Student: A phenylalanine on a loop stands out at this site on the target, a PilZ domain-containing protein from Sphingomonadaceae. The target sequence is MTDQGGSQITGAPQRRNAPRHKLFEPVTLHLSGIETRAHFLDLSSSGALVHSDAPPPPGAYVGVHAPSLETSGRVRWVNGKRFGIQFSQLLTVEVINKLIRPR

The binder is a nanobody, numbered sequentially along its chain, and it starts as QVQLVESGGALVQPGGSLRLSCAASGFSVSSASLRWYRQAPGKEREWVAGMLPDPSVISYEDSVKGRFTISRDDARNTVYLQMNSLKPEDTAVYYCNVYLRRDYWGQGTQVTVSS

Computed backbone of the complex, before any changes:
Amino acid sequence: MTDQGGSQITGAPQRRNAPRHKLFEPVTLHLSGIETRAHFLDLSSSGALVHSDAPPPPGAYVGVHAPSLETSGRVRWVNGKRFGIQFSQLLTVEVINKLIRPR
Amino acid sequence: QVQLVESGGALVQPGGSLRLSCAASGFSVSSASLRWYRQAPGKEREWVAGMLPDPSVISYEDSVKGRFTISRDDARNTVYLQMNSLKPEDTAVYYCNVYLRRDYWGQGTQVTVSS
């Protein structure tokens, strides 16, 4: 097996994209004073795949609430009843773990 | 009073099939967000499958997709998990879960996949 990095490397290791987690987690969306129910289907530190019977329009800024999460994000795309959001700030590992761990 | 009672767990050989049942009372399965979870020894409980009141909205964890099928029988008020092509890594206690303003859990049923 060939070992790369035979020269000494002193810098921080390269980071990969944050992992995606499949889940099925109920959340509440807030847009323009209206609450709607939704579910996270996929989650990373930077975003989520979301299902809703009443998806927000592309470009909308939505609040996102769950028992262990209060955040916001921008809707990047909508396809039928599914949409992708990009969170305003990266989720921490602790928040992600609370969402993927059942309560 | 909400109750969930799982059944159907057994010892099965790799490649085998099992059907788990979750008998629900105190609510209609057709009005709830339904989920199956599992917990292997020494591991955290993980989500396996989910179904919304709209039965066309179903999602699976990647390692079970194509092998497991969640379904429900509204007349019997029961949720099912059909498990095919079972593997040793599917060995776990399986839990039925419903979300009705909060989470409710069954007591679990043991599935063991071993030669």

Where does that phenylalanine fit in?

Tutor: It is the target's Phe24, and the binder's Arg35, Trp47, Leu52 and Ser59 all lie against it. Every structure and outcome here is a model's prediction, not a measurement. Each mutant is compared with the parent, the best design up to that point.

Student: What happens with R35H and L52I together?

Tutor: The mutant is expected to be a weaker binder. In the parent, Arg35 of CDR1 hydrogen-bonds to the target's Phe24 backbone and forms a salt bridge with Glu25, while Leu52 of CDR2 rests on Phe24, His39 and His51. The mutant has no reliable placement. A shorter, mostly neutral histidine probably cannot replace arginine, but either edit could be responsible.

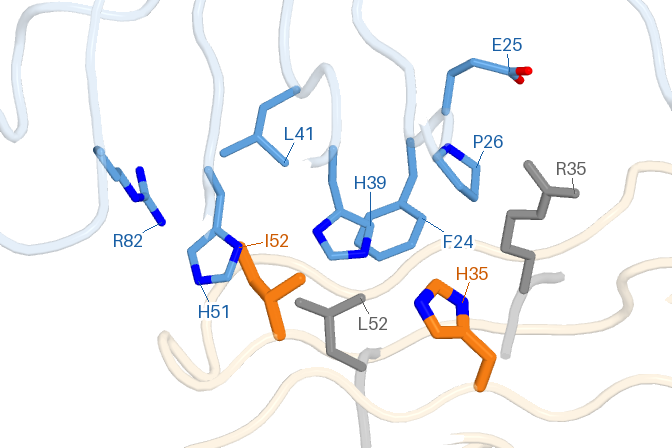
R35H and L52I near the target's Phe24, Glu25 and His39, with old side chains gray, new ones orange and target residues blue. Dashes in these pictures mark polar contacts in a single prediction; the discussion ignores those that don't recur across predictions.

Student: How about G50V with D103N?

Tutor: That pair is less likely to bind, by the model. The binder's Gly50, in CDR2, grazes the target's Phe24, and its Asp103, in CDR3, grazes the target's Arg103. With both replaced, the model cannot settle on a complex.

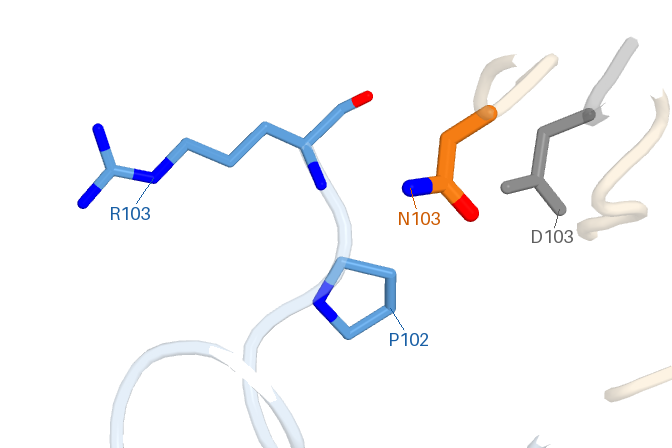
D103N beside the target's Pro102 and Arg103.

Student: And D103N alone?

Tutor: This is expected to be a much stronger binder, and it becomes the parent, which points to valine as the previous problem. The binder's Asn103 brushes the target's Pro102 and Arg103, while framework Arg45 stops packing on Pro102. These contacts don't explain why removing the charge helps so much.

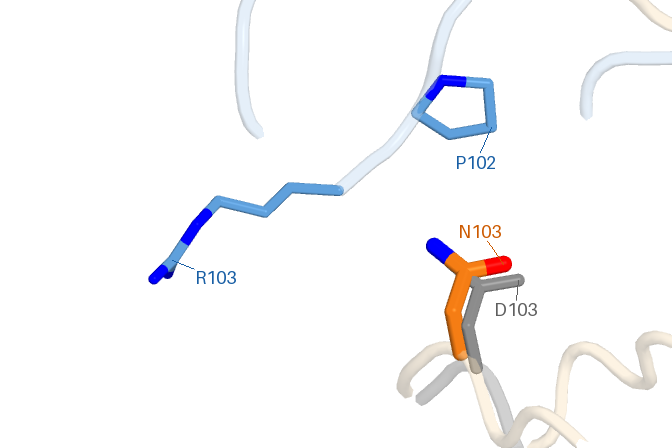
D103N with the target's Pro102 and Arg103.

Student: What does D54G do?

Tutor: It makes binding less likely, by the model. Asp54 of CDR2 only skims the target's Lys81, and glycine makes no lasting contact. Losing the acid, or loosening the loop, may be the cost.

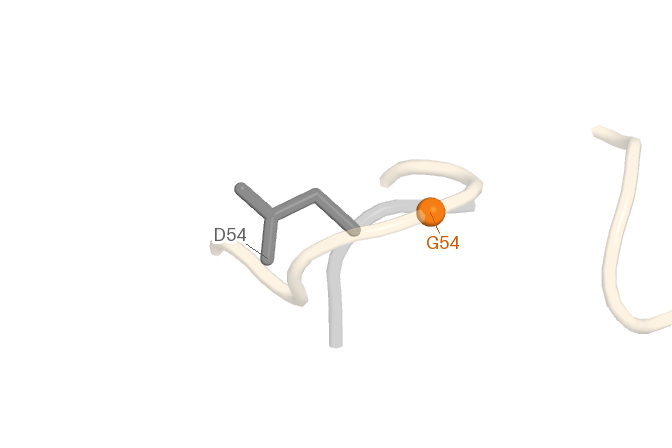
D54G, with the old binder laid onto the new pose and no target residue close enough to draw.

Student: What about L52S with L100S?

Tutor: A much stronger binder is expected, and both edits carry forward. Ser52 keeps leucine's contact with the target's Phe24 but no longer packs on His39 or His51. Position 100, in CDR3, has no consistent contact either way.

Elsewhere, the binder's Ser33 shifts its packing from His39 to Pro26, and its Tyr60 gains a backbone hydrogen bond to Lys22. Its Asp62 stops packing on Lys22 and its Lys65 moves away from that like charge, though its Asp54 approaches the target's Asp53. The binder seems to reseat itself, but neither edit can be credited separately.

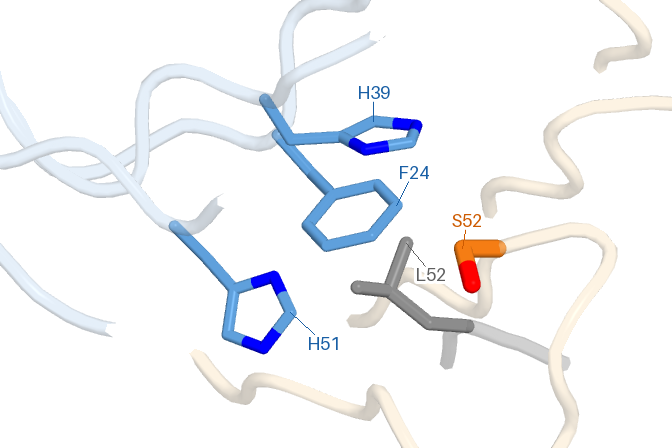
L52S near the target's Phe24, His39 and His51.

Student: How does S33H fare?

Tutor: By the model, it is less likely to bind. Histidine at this CDR1 position keeps serine's packing on the target's Pro26 and hydrogen bond to His39, and also presses against His39. However, the binder's Tyr60 loses its bond to Lys22, so the larger ring may nudge the binder out of position.

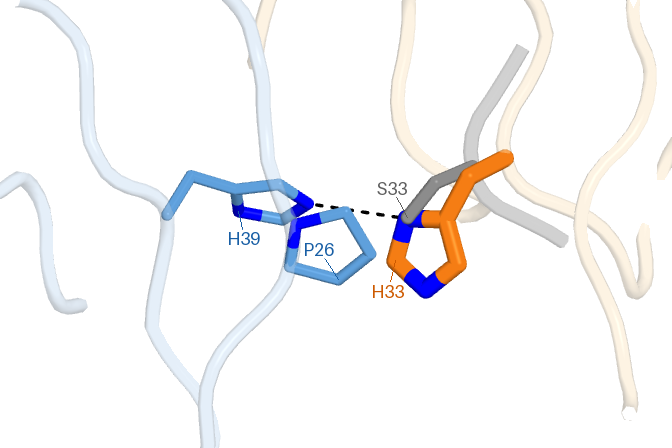
S33H beside the target's Pro26 and His39.

Student: And G50F?

Tutor: It is expected to be a far weaker binder, with no dependable pose. Glycine, having no side chain, just touches the target's Phe24, and an added ring probably takes space that Phe24 needs.

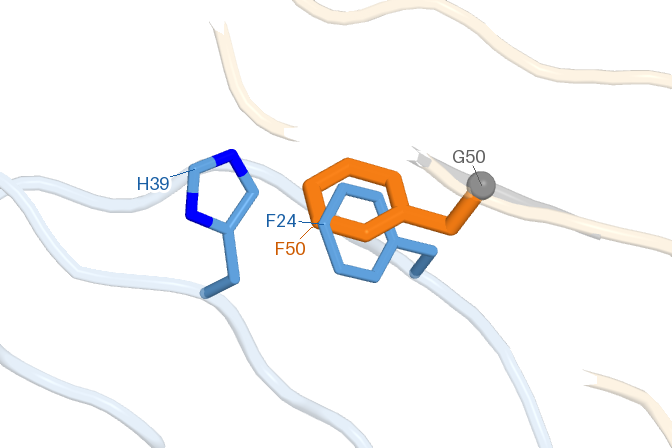
G50F laid onto the parent's pose, near the target's Phe24 and His39.

Student: What does G50M give?

Tutor: This mutant is much less likely to bind, by the model, and cannot be placed with confidence. Methionine can bend, yet apparently even a flexible chain is too much beside the target's Phe24.

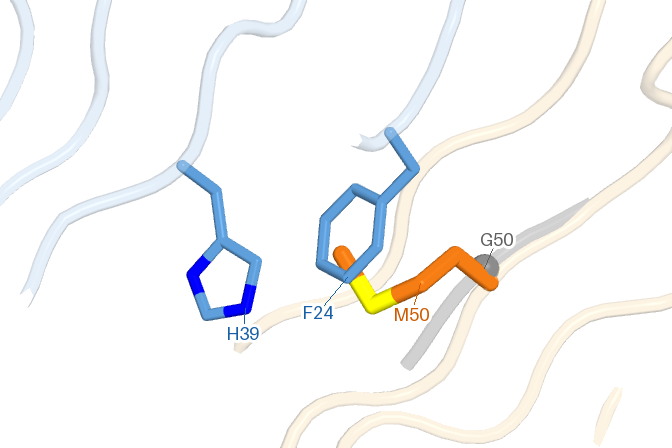
G50M laid onto the parent's pose, beside the target's Phe24 and His39.

Student: What about D54E?

Tutor: The mutant is expected to be a stronger binder and takes over as parent. Glu54 remains near the target's like-charged Asp53, but its neighbours shift. The binder's Ser56 gains a backbone hydrogen bond to His51 and a hydrogen bond to Asp53, and its Val57 reaches Leu41, while Ser52 eases off Phe24. The longer side chain may let CDR2 settle closer.

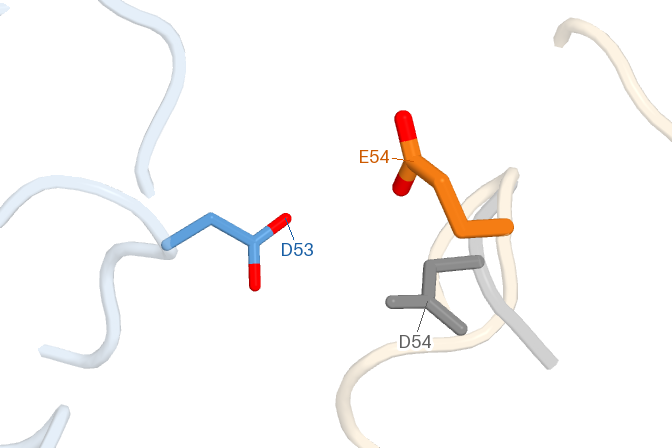
D54E near the target's Asp53.

Student: And R35D?

Tutor: A far weaker binder is expected, and no credible complex emerges. Aspartate puts a negative charge where arginine paired with the target's Glu25, and is probably too short to cover Phe24 or reach its backbone.

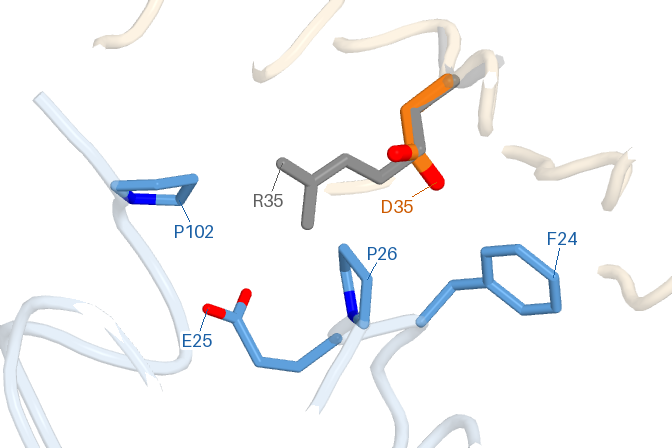
R35D laid onto the parent's pose, near the target's Phe24, Glu25 and Pro26.

Student: How about R35L with S52I?

Tutor: Together they make binding much less likely, by the model, and leave the pose uncertain. Leucine can form neither arginine's salt bridge nor its hydrogen bond. Isoleucine adds bulk where serine lightly meets the target's Phe24 and His39. Their effects cannot be separated.

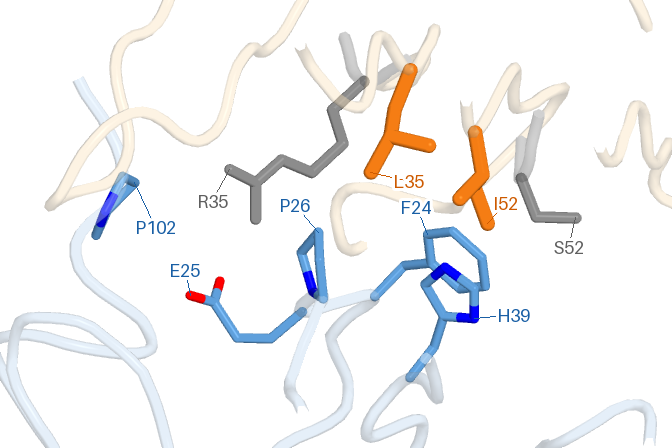
R35L and S52I near the target's Phe24, Glu25 and His39.

Student: What comes of S33L?

Tutor: It is expected to be a weaker binder. Leucine packs on the target's Phe24 and Pro26 but cannot hydrogen-bond to His39. In CDR2, Ser52 regains Phe24, but Glu54 moves away from the target's Asp53 and Ser56 loses its bonds to His51 and Asp53. As with histidine, extra bulk seems to disturb contacts elsewhere.

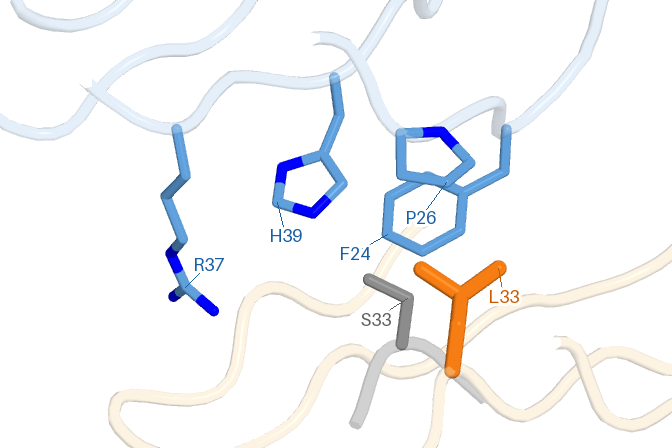
S33L near the target's Phe24, Pro26 and His39.

Student: What about G50F on the current parent?

Tutor: Again it is far less likely to bind, by the model, with no trustworthy pose. The shift in CDR2 apparently opens no room beside the target's Phe24.

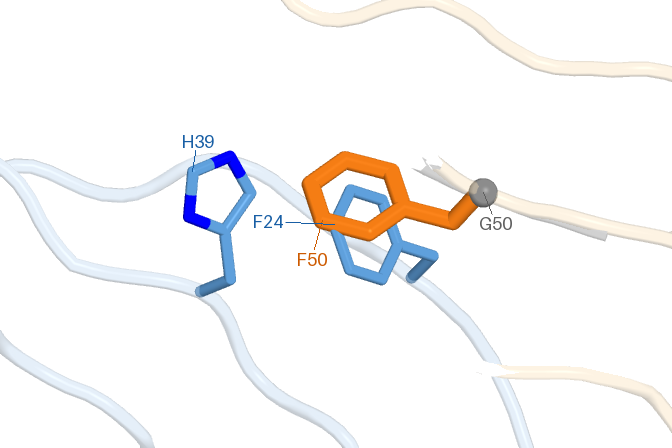
G50F laid onto the parent's pose, with the target's Phe24 and His39.

Student: And S52R with V57I?

Tutor: The pair is expected to give a much weaker binder. The parent's Val57 nestles against the target's Phe24, Leu41 and His51, and its Ser52 skims Phe24 and His39. Both replacements are larger, so crowding is plausible, but the unresolved pose cannot show which matters.

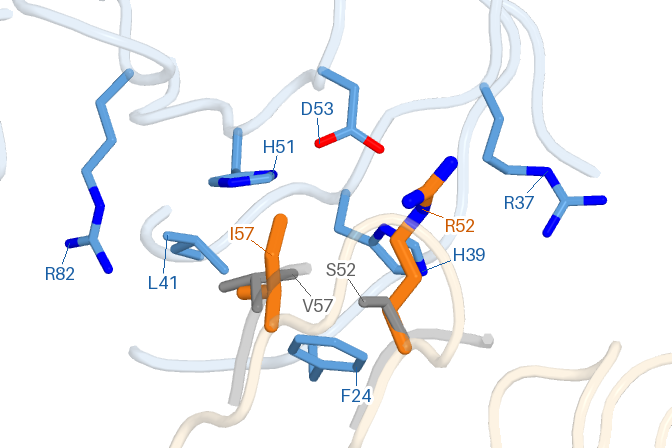
S52R and V57I laid onto the parent's pose, near the target's Phe24, His39, Leu41 and His51.

Student: How do G50Y and S59Y fare together?

Tutor: By the model, binding is far less likely. The binder's Gly50 and Ser59, both in CDR2, border the target's Phe24, and with tyrosines there no convincing pose remains. Position 50 could account for this, so little is learned about 59.

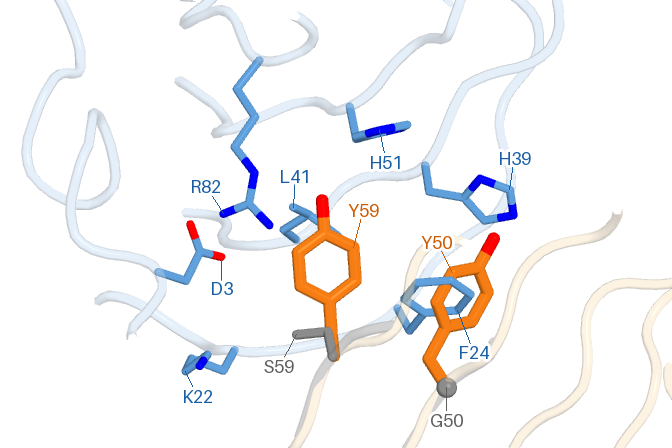
G50Y and S59Y laid onto the parent's pose, near the target's Lys22, Phe24 and His39.

Student: What about G50K with E54D?

Tutor: This is expected to be a far weaker binder, again without a firm placement. Lysine brings bulk and charge next to the target's Phe24, while aspartate undoes the earlier gain near Asp53. Previous parents held a pose with Asp54, so lysine is the likelier cause.

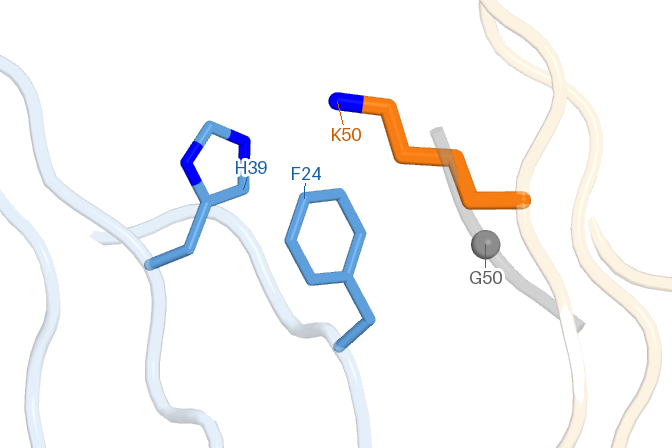
G50K beside the target's Phe24 and His39.

Student: And S56K?

Tutor: The model rates it less likely to bind. Serine hydrogen-bonds to the target's His51 and Asp53, whereas lysine holds no steady contact, despite the opposite charge on Asp53. The binder's Glu54 also drifts from Asp53. A short hydrogen-bonding group seems to suit this spot better than a long, charged one.

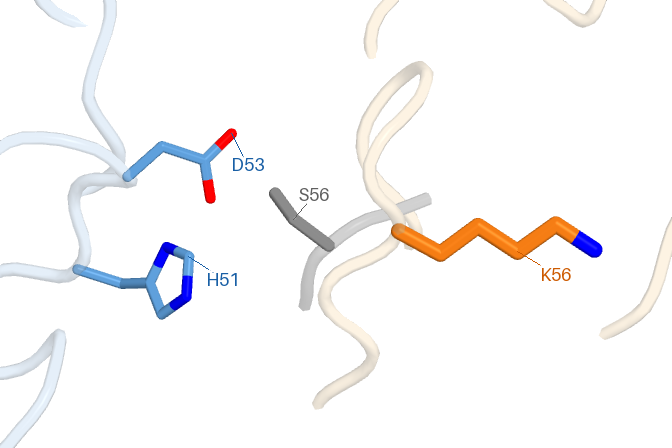
S56K near the target's His51 and Asp53.

Student: What does G50Y do alone?

Tutor: A much weaker binder is expected, with no reliable pose, so this edit suffices without S59Y. Like phenylalanine, tyrosine probably crowds the target's Phe24.

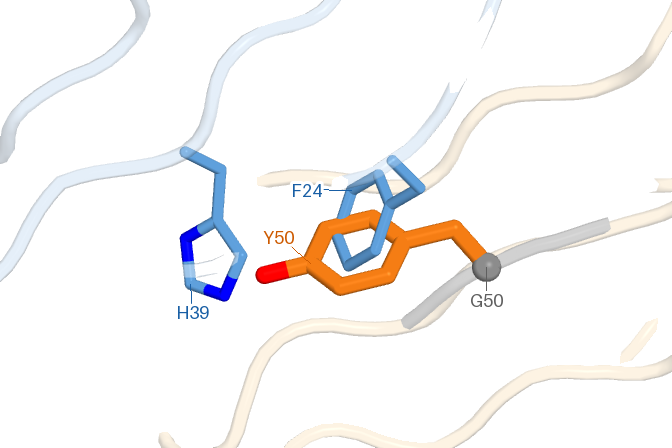
G50Y laid onto the parent's pose, near the target's Phe24 and His39.

Student: Which design is best overall?

Tutor: The one carrying L52S, D54E, L100S and D103N. It is expected to be a far stronger binder than the start, and its predicted interface is confident. Its sequence is QVQLVESGGALVQPGGSLRLSCAASGFSVSSASLRWYRQAPGKEREWVAGMSPEPSVISYEDSVKGRFTISRDDARNTVYLQMNSLKPEDTAVYYCNVYSRRNYWGQGTQVTVSS

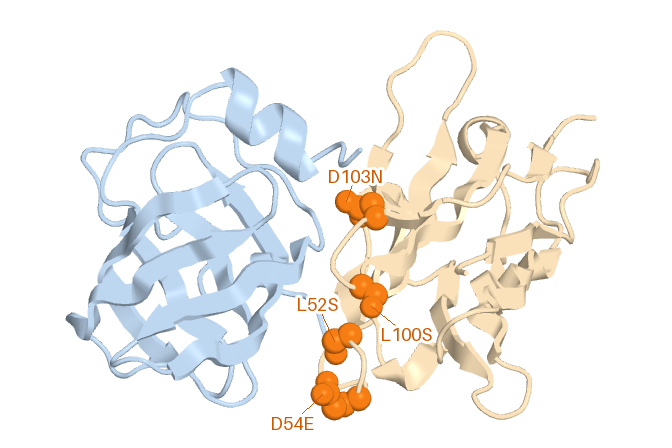
The whole final complex, with the target pale blue, the binder pale orange and side chains that differ from the start as orange spheres.

Student: So what does this target want from a binder?

Tutor: The predictions favor a close fit around the target's Phe24. The binder's Trp47, Val57 and Ser59 pack against it, Gly50 leaves it room, and the long, positive Arg35 bonds to its backbone and pairs with Glu25. Small polar serines suit binder positions 33, facing His39, and 56, facing His51 and Asp53. Glutamate is preferred at 54 and asparagine at 103, while serines at 52 and 100 are supported only as a pair.

Around that core, the binder's Tyr37 and Trp105 lay aromatic rings on the target's Pro102, and its Tyr99 covers Pro26 and Pro67. Its acidic Glu44 and Asp62 pair with Arg101 and Lys22. These positions go unvaried, so their importance is inferred from contacts alone.

The predictions argue against replacing Arg35, enlarging Ser33 or Ser56, putting glycine at 54, or adding a side chain at 50.